# Mutating a nanobody against a Staphylococcus tail assembly chaperone

The target is a tail assembly chaperone from Staphylococcus.

Target sequence: MEIKFNGKEYELSFGFKFMNDIDKKLGMEMNQLTMGQGISMLVPNLQEANPVAIGHTILAATSHHKKAPKTDEEISEVLDQVAEEQGYESFAEDVLKELGKRSMTQSLVPKEYRQAKKAAEKK

Starting nanobody, numbered sequentially along the chain: QVQLVESGGGLVQVGGSLRLSCVVSGSFSSLYYLGWYRQAPGKRREMVADIFSSSNIRYAGSVKGRFTISRDNAKKTSYLQMNNVKPEDTGVYYCRLLSLFDYWGQGTQVTVSS

Backbone model:
């Protein structure tokens, strides 16, 4: 998955840094709780295609790029492009599917977003 | 500039009730997340309750069934109804707004007396 900003494409990363950034925003603050608490809260907001949830996803998923969008105005521009080119519902669904592919996050999304190959879904 | 102003704190007797309010003003992108946190003397700040624009709500286990969070988007206000308060509920209560960025209030003191 990728977004466009300032004539460049930025690939979204859903690795540990993404998870940590989201958990810091939406987890139980100051407690060092179980990883994935913030992700668990992001998921229902993505299912509703909430633009702020999509904005947080983009911020966290591109935070490893120095020139990625970082300000409210910059993220608003990217969100406008996402709405025009793909639509918020389709983009949020793709994010949920990406989380469903990864062993660290697949249990945090509903089963319909999980793509099992050898996973616990096979019985 | 974004300001969060808490009110409704004070003294309350054990088993009593108190209602906290947090009014948000200024320029911000969204009322995406409104939360209440507290800090007791000598302890770290902890989440008490929060509510998302999607109406998803979370409570800390220690307050579940006694406290209720609510919001009025037209008034840009978050409420924490504190019922059946215990001495352990004593502390400074902070409201939080998370839009794209984090904003915190100054805190309001709640003291539960026996």
């Amino acid at each position: 998955m990728e977004i466009k900003f300032n004539g460049k494409e930025y690939e979204l990363s859903f690795g540990f840094k993404f998870m940590n950034d989201i958990d810091k925003k939406l987890g139980m603050e100051m407690n060092q709780l179980t990883m994935g608490q913030g992700i668990s809260m992001l998921v229902p907001n993505l299912q509703e295609a909430n633009p702020v949830a999509i904005g947080h996803t983009i911020l966290a998923a591109t935070s490893h790029h120095k020139k990625a969008p970082k300000t409210d105005e910059e993220i608003s521009e990217v969100l406008d492009q996402v709405a025009e080119e793909q639509g918020y519902e389709s983009f949020a669904e793709d994010v949920l599917k990406e989380l469903g592919k990864r062993s660290m996050t697949q249990s945090l999304v509903p089963k319909e977003y999980r793509q099992a190959k050898k996973a616990a879904e096979k019985k | 500039q974004v300001q969060l102003v808490e009110s409704g704190g004070g003294l309350v007797q054990v088993g009593g009730s108190l209602r906290l309010s947090c009014v948000v003003s200024g320029s911000f992108s969204s009322l995406y997340y409104l939360g209440w946190y507290r800090q007791a003397p000598g302890k770290r700040r902890e989440m008490v309750a929060d509510i998302f624009s999607s109406s998803n709500i979370r409570y800390a286990g220690s307050v579940k069934g006694r406290f209720t969070i609510s919001r009025d988007n037209a008034k840009k206000t978050s409420y924490l109804q504190m019922n059946n308060v215990k001495p352990e509920d004593t502390g400074v209560y902070y409201c939080r707004l998370l839009s794209l960025f984090d904003y915190w209030g100054q805190g309001t003191q709640v003291t539960v007396s026996s």

Every structure here, and every verdict on whether a mutation helps or hurts binding, comes from computation rather than measurement.

## Step 1: F52S and S99T

The starting nanobody is our first baseline, the design to beat. Its F52, in CDR2, rests against the target's L26 and M41, while S99 in CDR3 hydrogen-bonds through its backbone to the target's H56.

With F52S and S99T, predicted affinity sinks below the baseline. The model cannot place this variant with confidence. Trading a ring for a small polar group may cost hydrophobic contact, though threonine's added branch could also matter. We keep neither mutation.

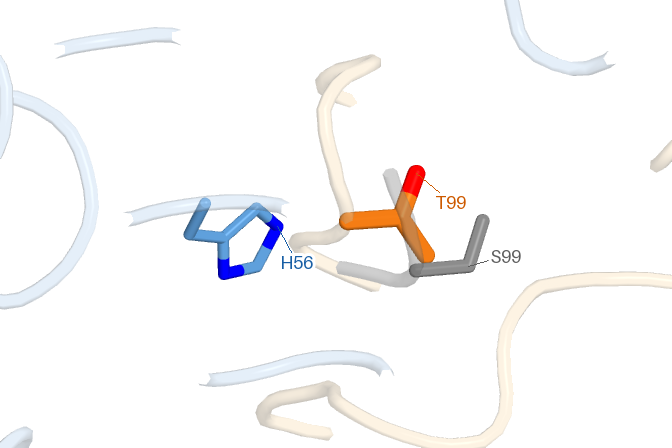
S99T near the target's H56, overlaid on the earlier pose, with the old side chain gray, the new one orange and target residues blue. Only one of the repeated predictions is pictured each time, with dashes for its possible hydrogen bonds; some don't hold up in repeat predictions, and the text doesn't count them.

## Step 2: Y32L

The binder's Y32, in CDR1, hydrogen-bonds to the target's N45 and also touches N50, V52, A53 and H56.

Relative to the baseline, Y32L seems to disfavor complex formation, and no reliable binding mode emerges. Leucine has neither tyrosine's flat ring nor its hydroxyl, so it may suit this partly polar patch less well. Y32 stays.

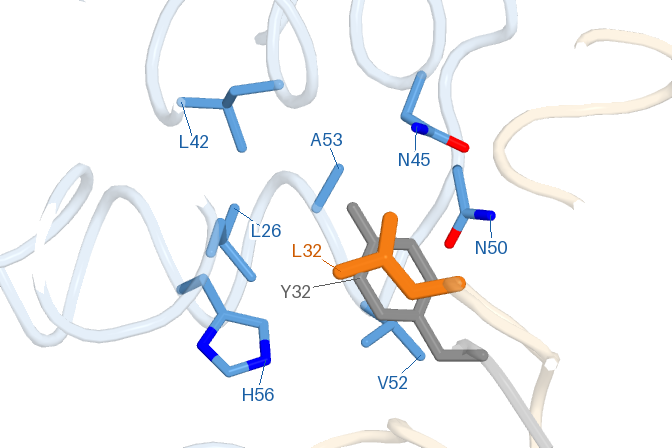
Y32L with the target's N45, N50, V52, A53 and H56.

## Step 3: L100F and F101T

In CDR3, L100 lies against the target's G55, D72 and I75, and F101 against T71 and D72.

From what the model says, L100F with F101T likely enhances binding. F100 keeps leucine's partners, reaches the target's V52, H56 and L79, and makes a backbone hydrogen bond to D72. The binder's T101 and S99 also hydrogen-bond to D72, while Y32 lets go of the target's N45, N50 and H56.

The pair plausibly puts a ring between helices and a hydroxyl beside an acid, though we cannot divide the credit. Both mutations enter the baseline.

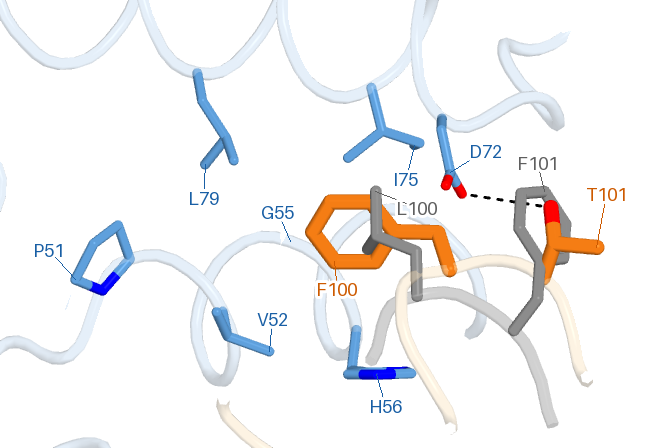
L100F and F101T among the target's V52, G55, H56, D72, I75 and L79.

## Step 4: F100P

The newly installed F100 spans the target's V52, G55, H56, D72, I75 and L79.

Our model suggests that F100P hinders recognition of the target. Proline touches only D72 and I75, and the backbone hydrogen bond to D72 disappears. Its short reach and lack of a backbone NH are both likely handicaps, so we retain F100.

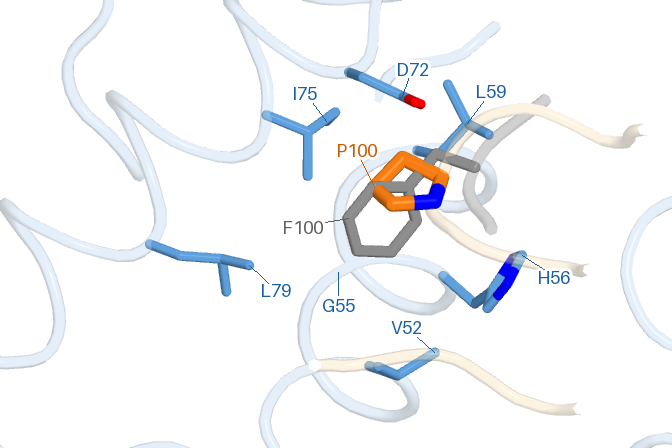
F100P with the target's V52, G55, H56, D72, I75 and L79.

## Step 5: Y32F and L98T

The binder's Y32 now leans on the target's V52, and L98 in CDR3 sits against the target's H56.

The Y32F/L98T variant is predicted to be a much weaker binder than the baseline. F32 only grazes V52, and T98 contacts the target's K25 instead of H56. A new salt bridge from the binder's D102 to K25 does not compensate. A smaller, polar residue may cover H56 poorly, but the missing tyrosine hydroxyl could contribute too. Both mutations are dropped.

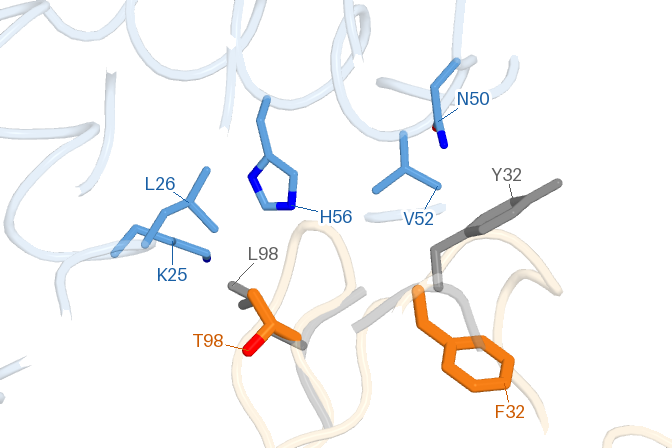
Y32F and L98T near the target's K25, V52 and H56.

## Step 6: R58G and L98R

R58, in CDR2, hydrogen-bonds to the backbone of the target's L26 and lies along M41. The binder's L98 contacts the target's H56.

Modelled with the target, the R58G/L98R variant is seemingly a far weaker binder, and its placement is uncertain. Glycine leaves no side chain to cover M41, while arginine brings positive charge near the target's K25. Either could be responsible, and the baseline stands.

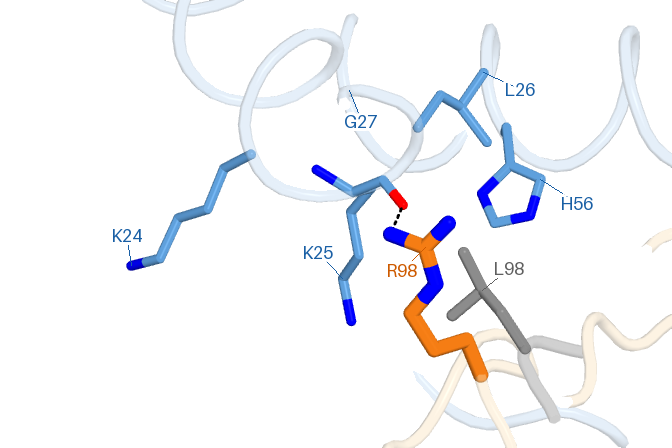
L98R near the target's K24, K25, L26 and H56.

## Step 7: F100G

This mutation removes the binder's ring from between the target's V52, G55, H56, I75 and L79.

The F100G variant's affinity probably falls far below the baseline, and the model finds no dependable arrangement for the complex. Glycine can still offer a backbone hydrogen bond, so the loss likely reflects an unfilled hydrophobic site, perhaps with a floppier CDR3. F100 remains.

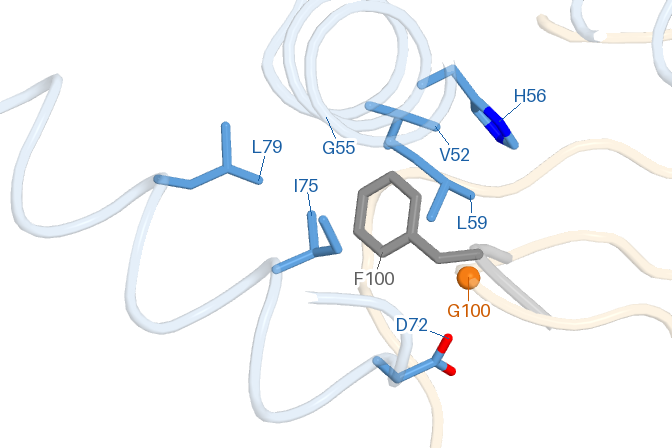
F100G overlaid on the earlier pose, with the target's V52, G55, H56, I75 and L79.

## Step 8: R58Y

Here the binder's R58 changes alone, with its hydrogen bond to the target's L26 backbone and its contact with M41 at stake.

Against the baseline, R58Y seems to favor complex formation. Tyrosine gives up the hydrogen bond but stays against M41. Aromatic rings pair well with methionine, which suggests that covering this side chain matters more than the polar link. Y58 joins the baseline.

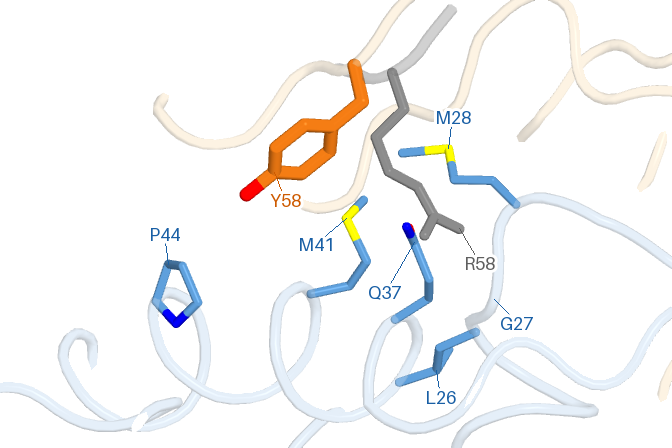
R58Y beside the target's L26, M28 and M41.

## Step 9: Y58I and F100W

Two binder rings change together: Y58, on the target's M41, and F100, in the site lined by the target's V52, H56, I75 and L79.

According to the model, Y58I with F100W likely diminishes binding sharply, leaving no trustworthy structure of the complex. Tryptophan may be too large for the site, or branched isoleucine may cover M41 poorly. We cannot tell which, and keep neither.

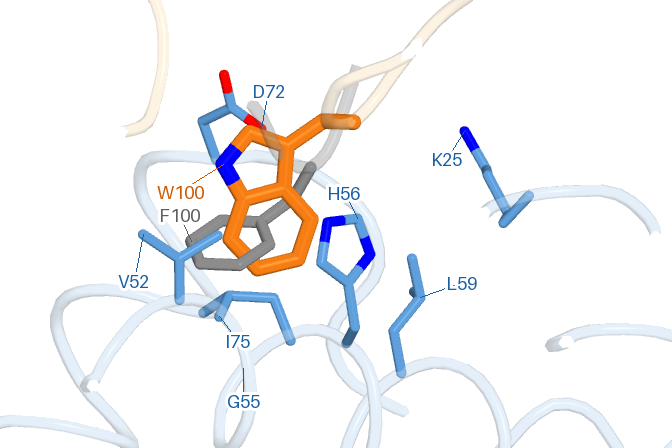
F100W with the target's V52, G55, H56, L59, D72 and I75.

## Step 10: F100T

A small, polar side chain replaces the binder's F100, whose ring reaches the target's V52, H56 and L79.

Our model suggests that F100T severely hinders recognition. Threonine shifts toward the target's L59, K70, T71 and D72, with hydrogen bonds to K25, K70 and D72. The ring's hydrophobic contacts vanish, as does the link from the binder's S99 to the target's H56. Extra hydrogen bonds apparently cannot pay for the vacated site, so F100 stays.

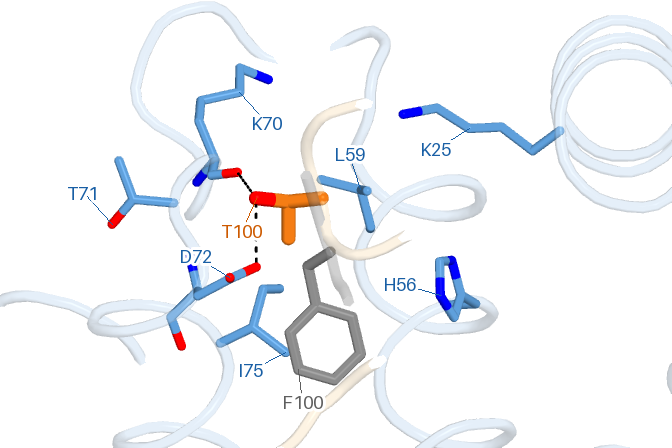
F100T with the target's K25, H56, L59, K70, T71 and D72.

## Step 11: Y33F

In CDR1, Y33 touches the target's L26 and V52 and hydrogen-bonds to the backbone of A53.

The Y33F variant is expected to bind more strongly than the baseline. Phenylalanine keeps L26 and V52 and meets A53 through nonpolar contact. Burying a hydroxyl means stripping away its water, and in these greasy surroundings the hydrogen bond may not have repaid that cost. We carry F33 forward.

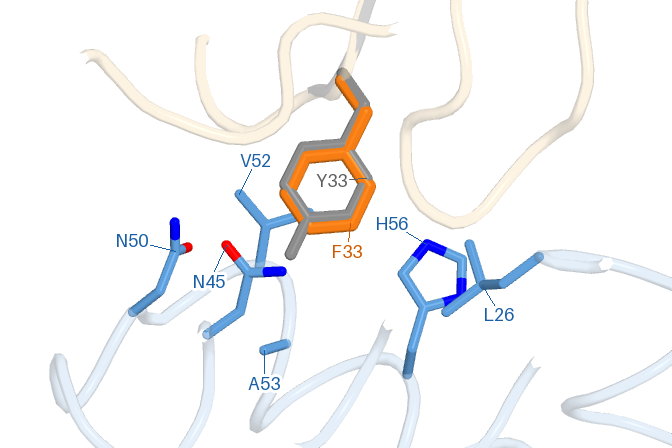
Y33F among the target's L26, V52 and A53.

## Step 12: F52T and S53K

In CDR2, F52 now rests on the target's M41 and N45, and S53 hydrogen-bonds to the target's E48.

In the modelled complex, F52T/S53K is seemingly a much weaker binder, with no well-defined docking position. Lysine could in principle pair with E48, but it is far longer than serine, and threonine cannot supply a ring's surface. This echoes step 1, although F52 changes with a partner both times. Neither mutation is kept.

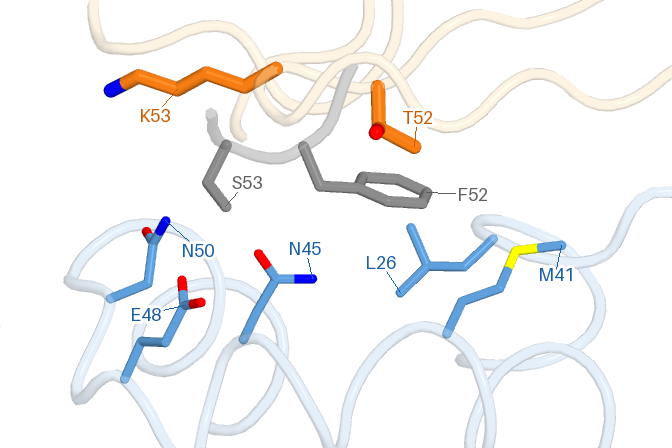
F52T and S53K near the target's M41, N45 and E48.

## Step 13: L98P and F100R

The binder's L98 and F100 both touch the target's H56, and F100 extends to V52, I75 and L79.

With L98P and F100R, affinity probably drops well below the baseline, and the model does not settle on a complex. Proline may distort CDR3, while arginine puts a charge where a hydrophobic ring sat. The target's nearby acidic residues apparently offer no rescue. The baseline is unchanged.

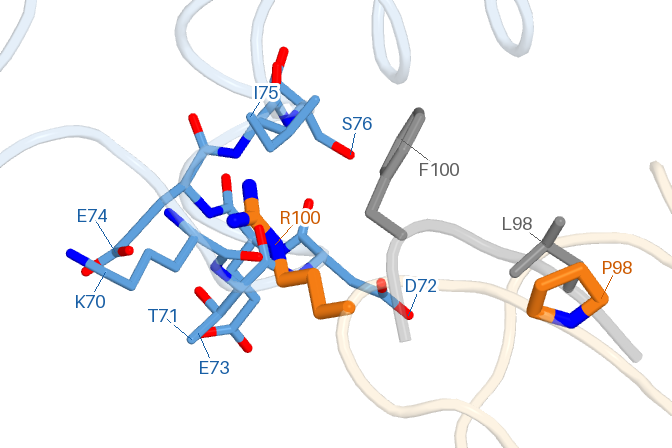
L98P and F100R overlaid on the earlier pose, with the target's D72, E73, E74 and I75.

## Step 14: F33Y and L98E

F33Y restores the hydroxyl to the binder ring facing the target's L26, V52 and A53. L98E puts an acid in place of the leucine on the target's H56.

Compared with the baseline, the pair seems to strongly disfavor complex formation, and no convincing binding mode appears. This variant is simply the step 8 design plus L98E. That design did dock, which points to glutamate as the main problem, perhaps because its charge is costly to bury. We discard both mutations.

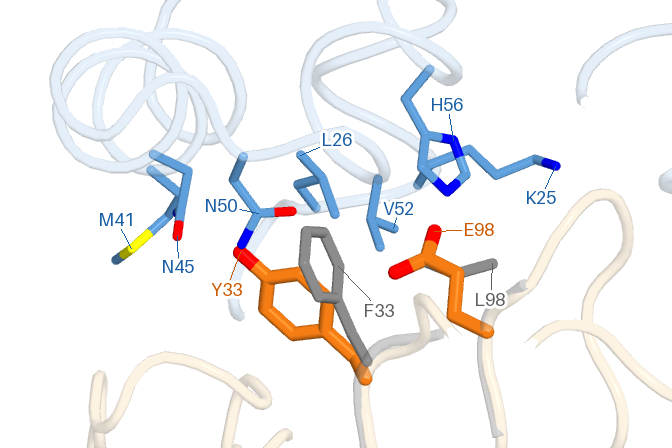
F33Y and L98E overlaid on the earlier pose, with the target's K25, L26, V52 and H56.

## Step 15: F100T

F100T returns, now with F33 in the binder. The outgoing ring still contacts the target's V52, G55, H56, D72, I75 and L79.

The model says that F100T likely diminishes binding by a wide margin. Threonine again hydrogen-bonds to the target's K70 and D72. This time it retains I75, but V52, G55, H56 and L79 are out of reach. The same result in both backgrounds supports a need for hydrophobic bulk here, and we hold on to F100.

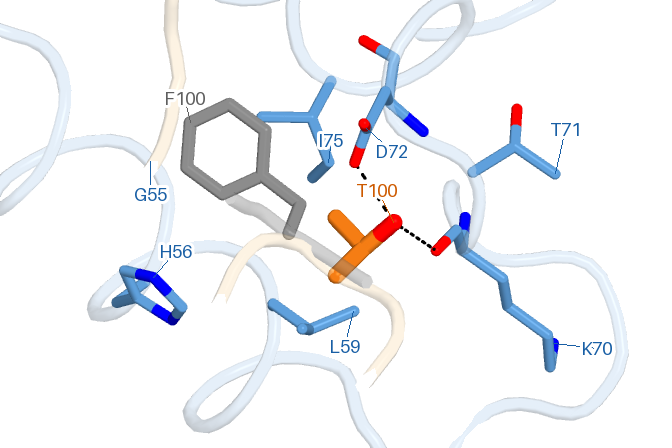
F100T with the target's L59, K70, T71, D72 and I75.

## Step 16: S99Y and Y103S

In CDR3, S99 hydrogen-bonds to the target's D72 and, through its backbone, to H56. The binder's Y103 only brushes D72.

Our model suggests that S99Y with Y103S greatly hinders recognition, and it cannot position the binder reliably. Tyrosine may crowd a spot where serine fits, though losing Y103 could also unsettle the loop. Both original residues stay.

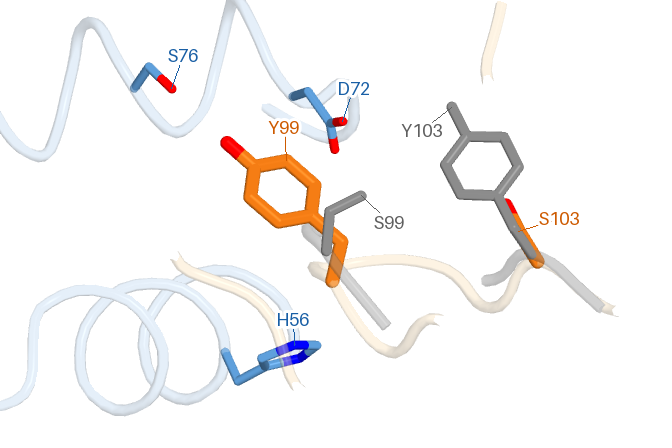
S99Y and Y103S overlaid on the earlier pose, with the target's H56, D72 and S76.

## Step 17: F28Y and L98I

The binder's F28, in CDR1, has no consistent contact with the target, while L98 lies against the target's H56.

The F28Y/L98I variant is predicted to be a stronger binder than the baseline. Y28 settles against the target's D72, E73 and S76. I98 makes a backbone hydrogen bond to H56, and the backbone of the binder's S99 switches from H56 to the target's K25.

Tyrosine plausibly suits that polar helix surface, while isoleucine keeps position 98 hydrophobic. Their separate effects are unknown, and both enter the baseline.

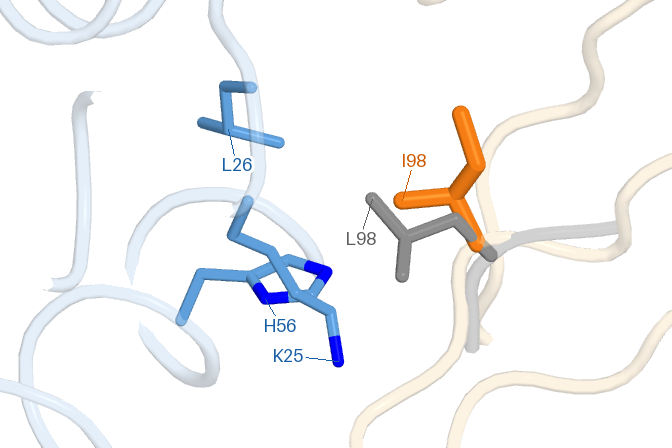
L98I near the target's K25, L26 and H56.

## Step 18: Y58A

This mutation trims the binder's Y58, which covers the target's M41, down to a methyl group.

Modelled against the target, Y58A is seemingly a weaker binder. Alanine hardly reaches M41, and the binder's Y28 loses the target's D72, E73 and S76. New contacts, from the binder's Y32 to V52 and S55 to E48 on the target, do not compensate. Alongside step 8, this suggests that M41 favors a broad ring. We keep Y58.

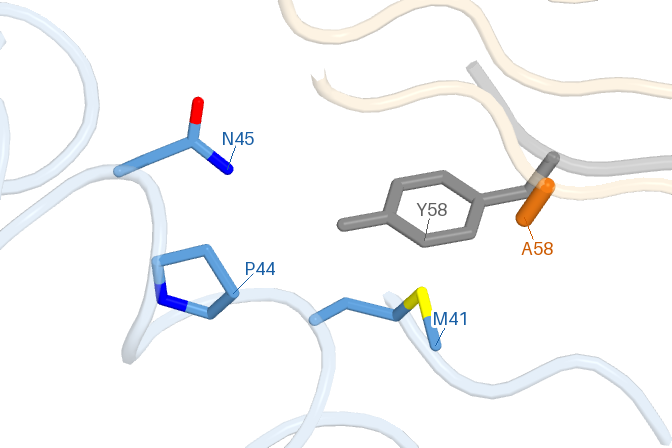
Y58A with the target's M41, P44 and N45.

## What this target wants

The best design comes from step 17 and carries F28Y, Y33F, R58Y, L98I, L100F and F101T. It is predicted to bind far better than the starting nanobody, with a confidently modelled interface.

Final sequence: QVQLVESGGGLVQVGGSLRLSCVVSGSYSSLYFLGWYRQAPGKRREMVADIFSSSNIYYAGSVKGRFTISRDNAKKTSYLQMNNVKPEDTGVYYCRLISFTDYWGQGTQVTVSS

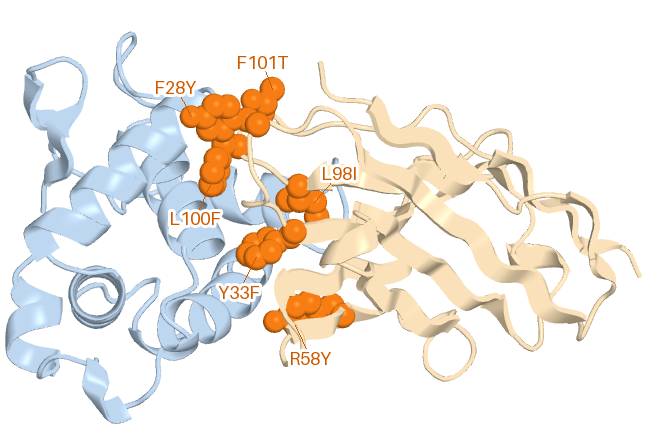
The final complex, with the target pale blue, the binder pale orange and side chains that differ from the start as orange spheres.

The predictions favor aromatic rings on the target's hydrophobic patches. The clearest case is the binder's F100, among the target's V52, G55, H56, I75 and L79, where proline, glycine and threonine each fare worse. Binder position 33 prefers phenylalanine to tyrosine against the target's L26, V52 and A53. Over the target's M41, position 58 prefers tyrosine to arginine or alanine, and F52 appears worth preserving.

Polar groups seem most useful around those rings. The binder's small S99 and T101 hydrogen-bond to the target's D72, S53 and N56 engage the target's E48, and Y28 lies along the target's D72, E73 and S76. The CDR3 backbone adds hydrogen bonds to the target's K25, H56 and D72.

The predictions also favor keeping Y32 and a hydrophobic leucine or isoleucine at binder position 98. They argue against charge or proline at 98 and 100, and against larger residues at 53, 99 and 100, though much of that evidence comes from paired mutations. Above all, they discourage trading a well-seated ring for extra hydrogen bonds.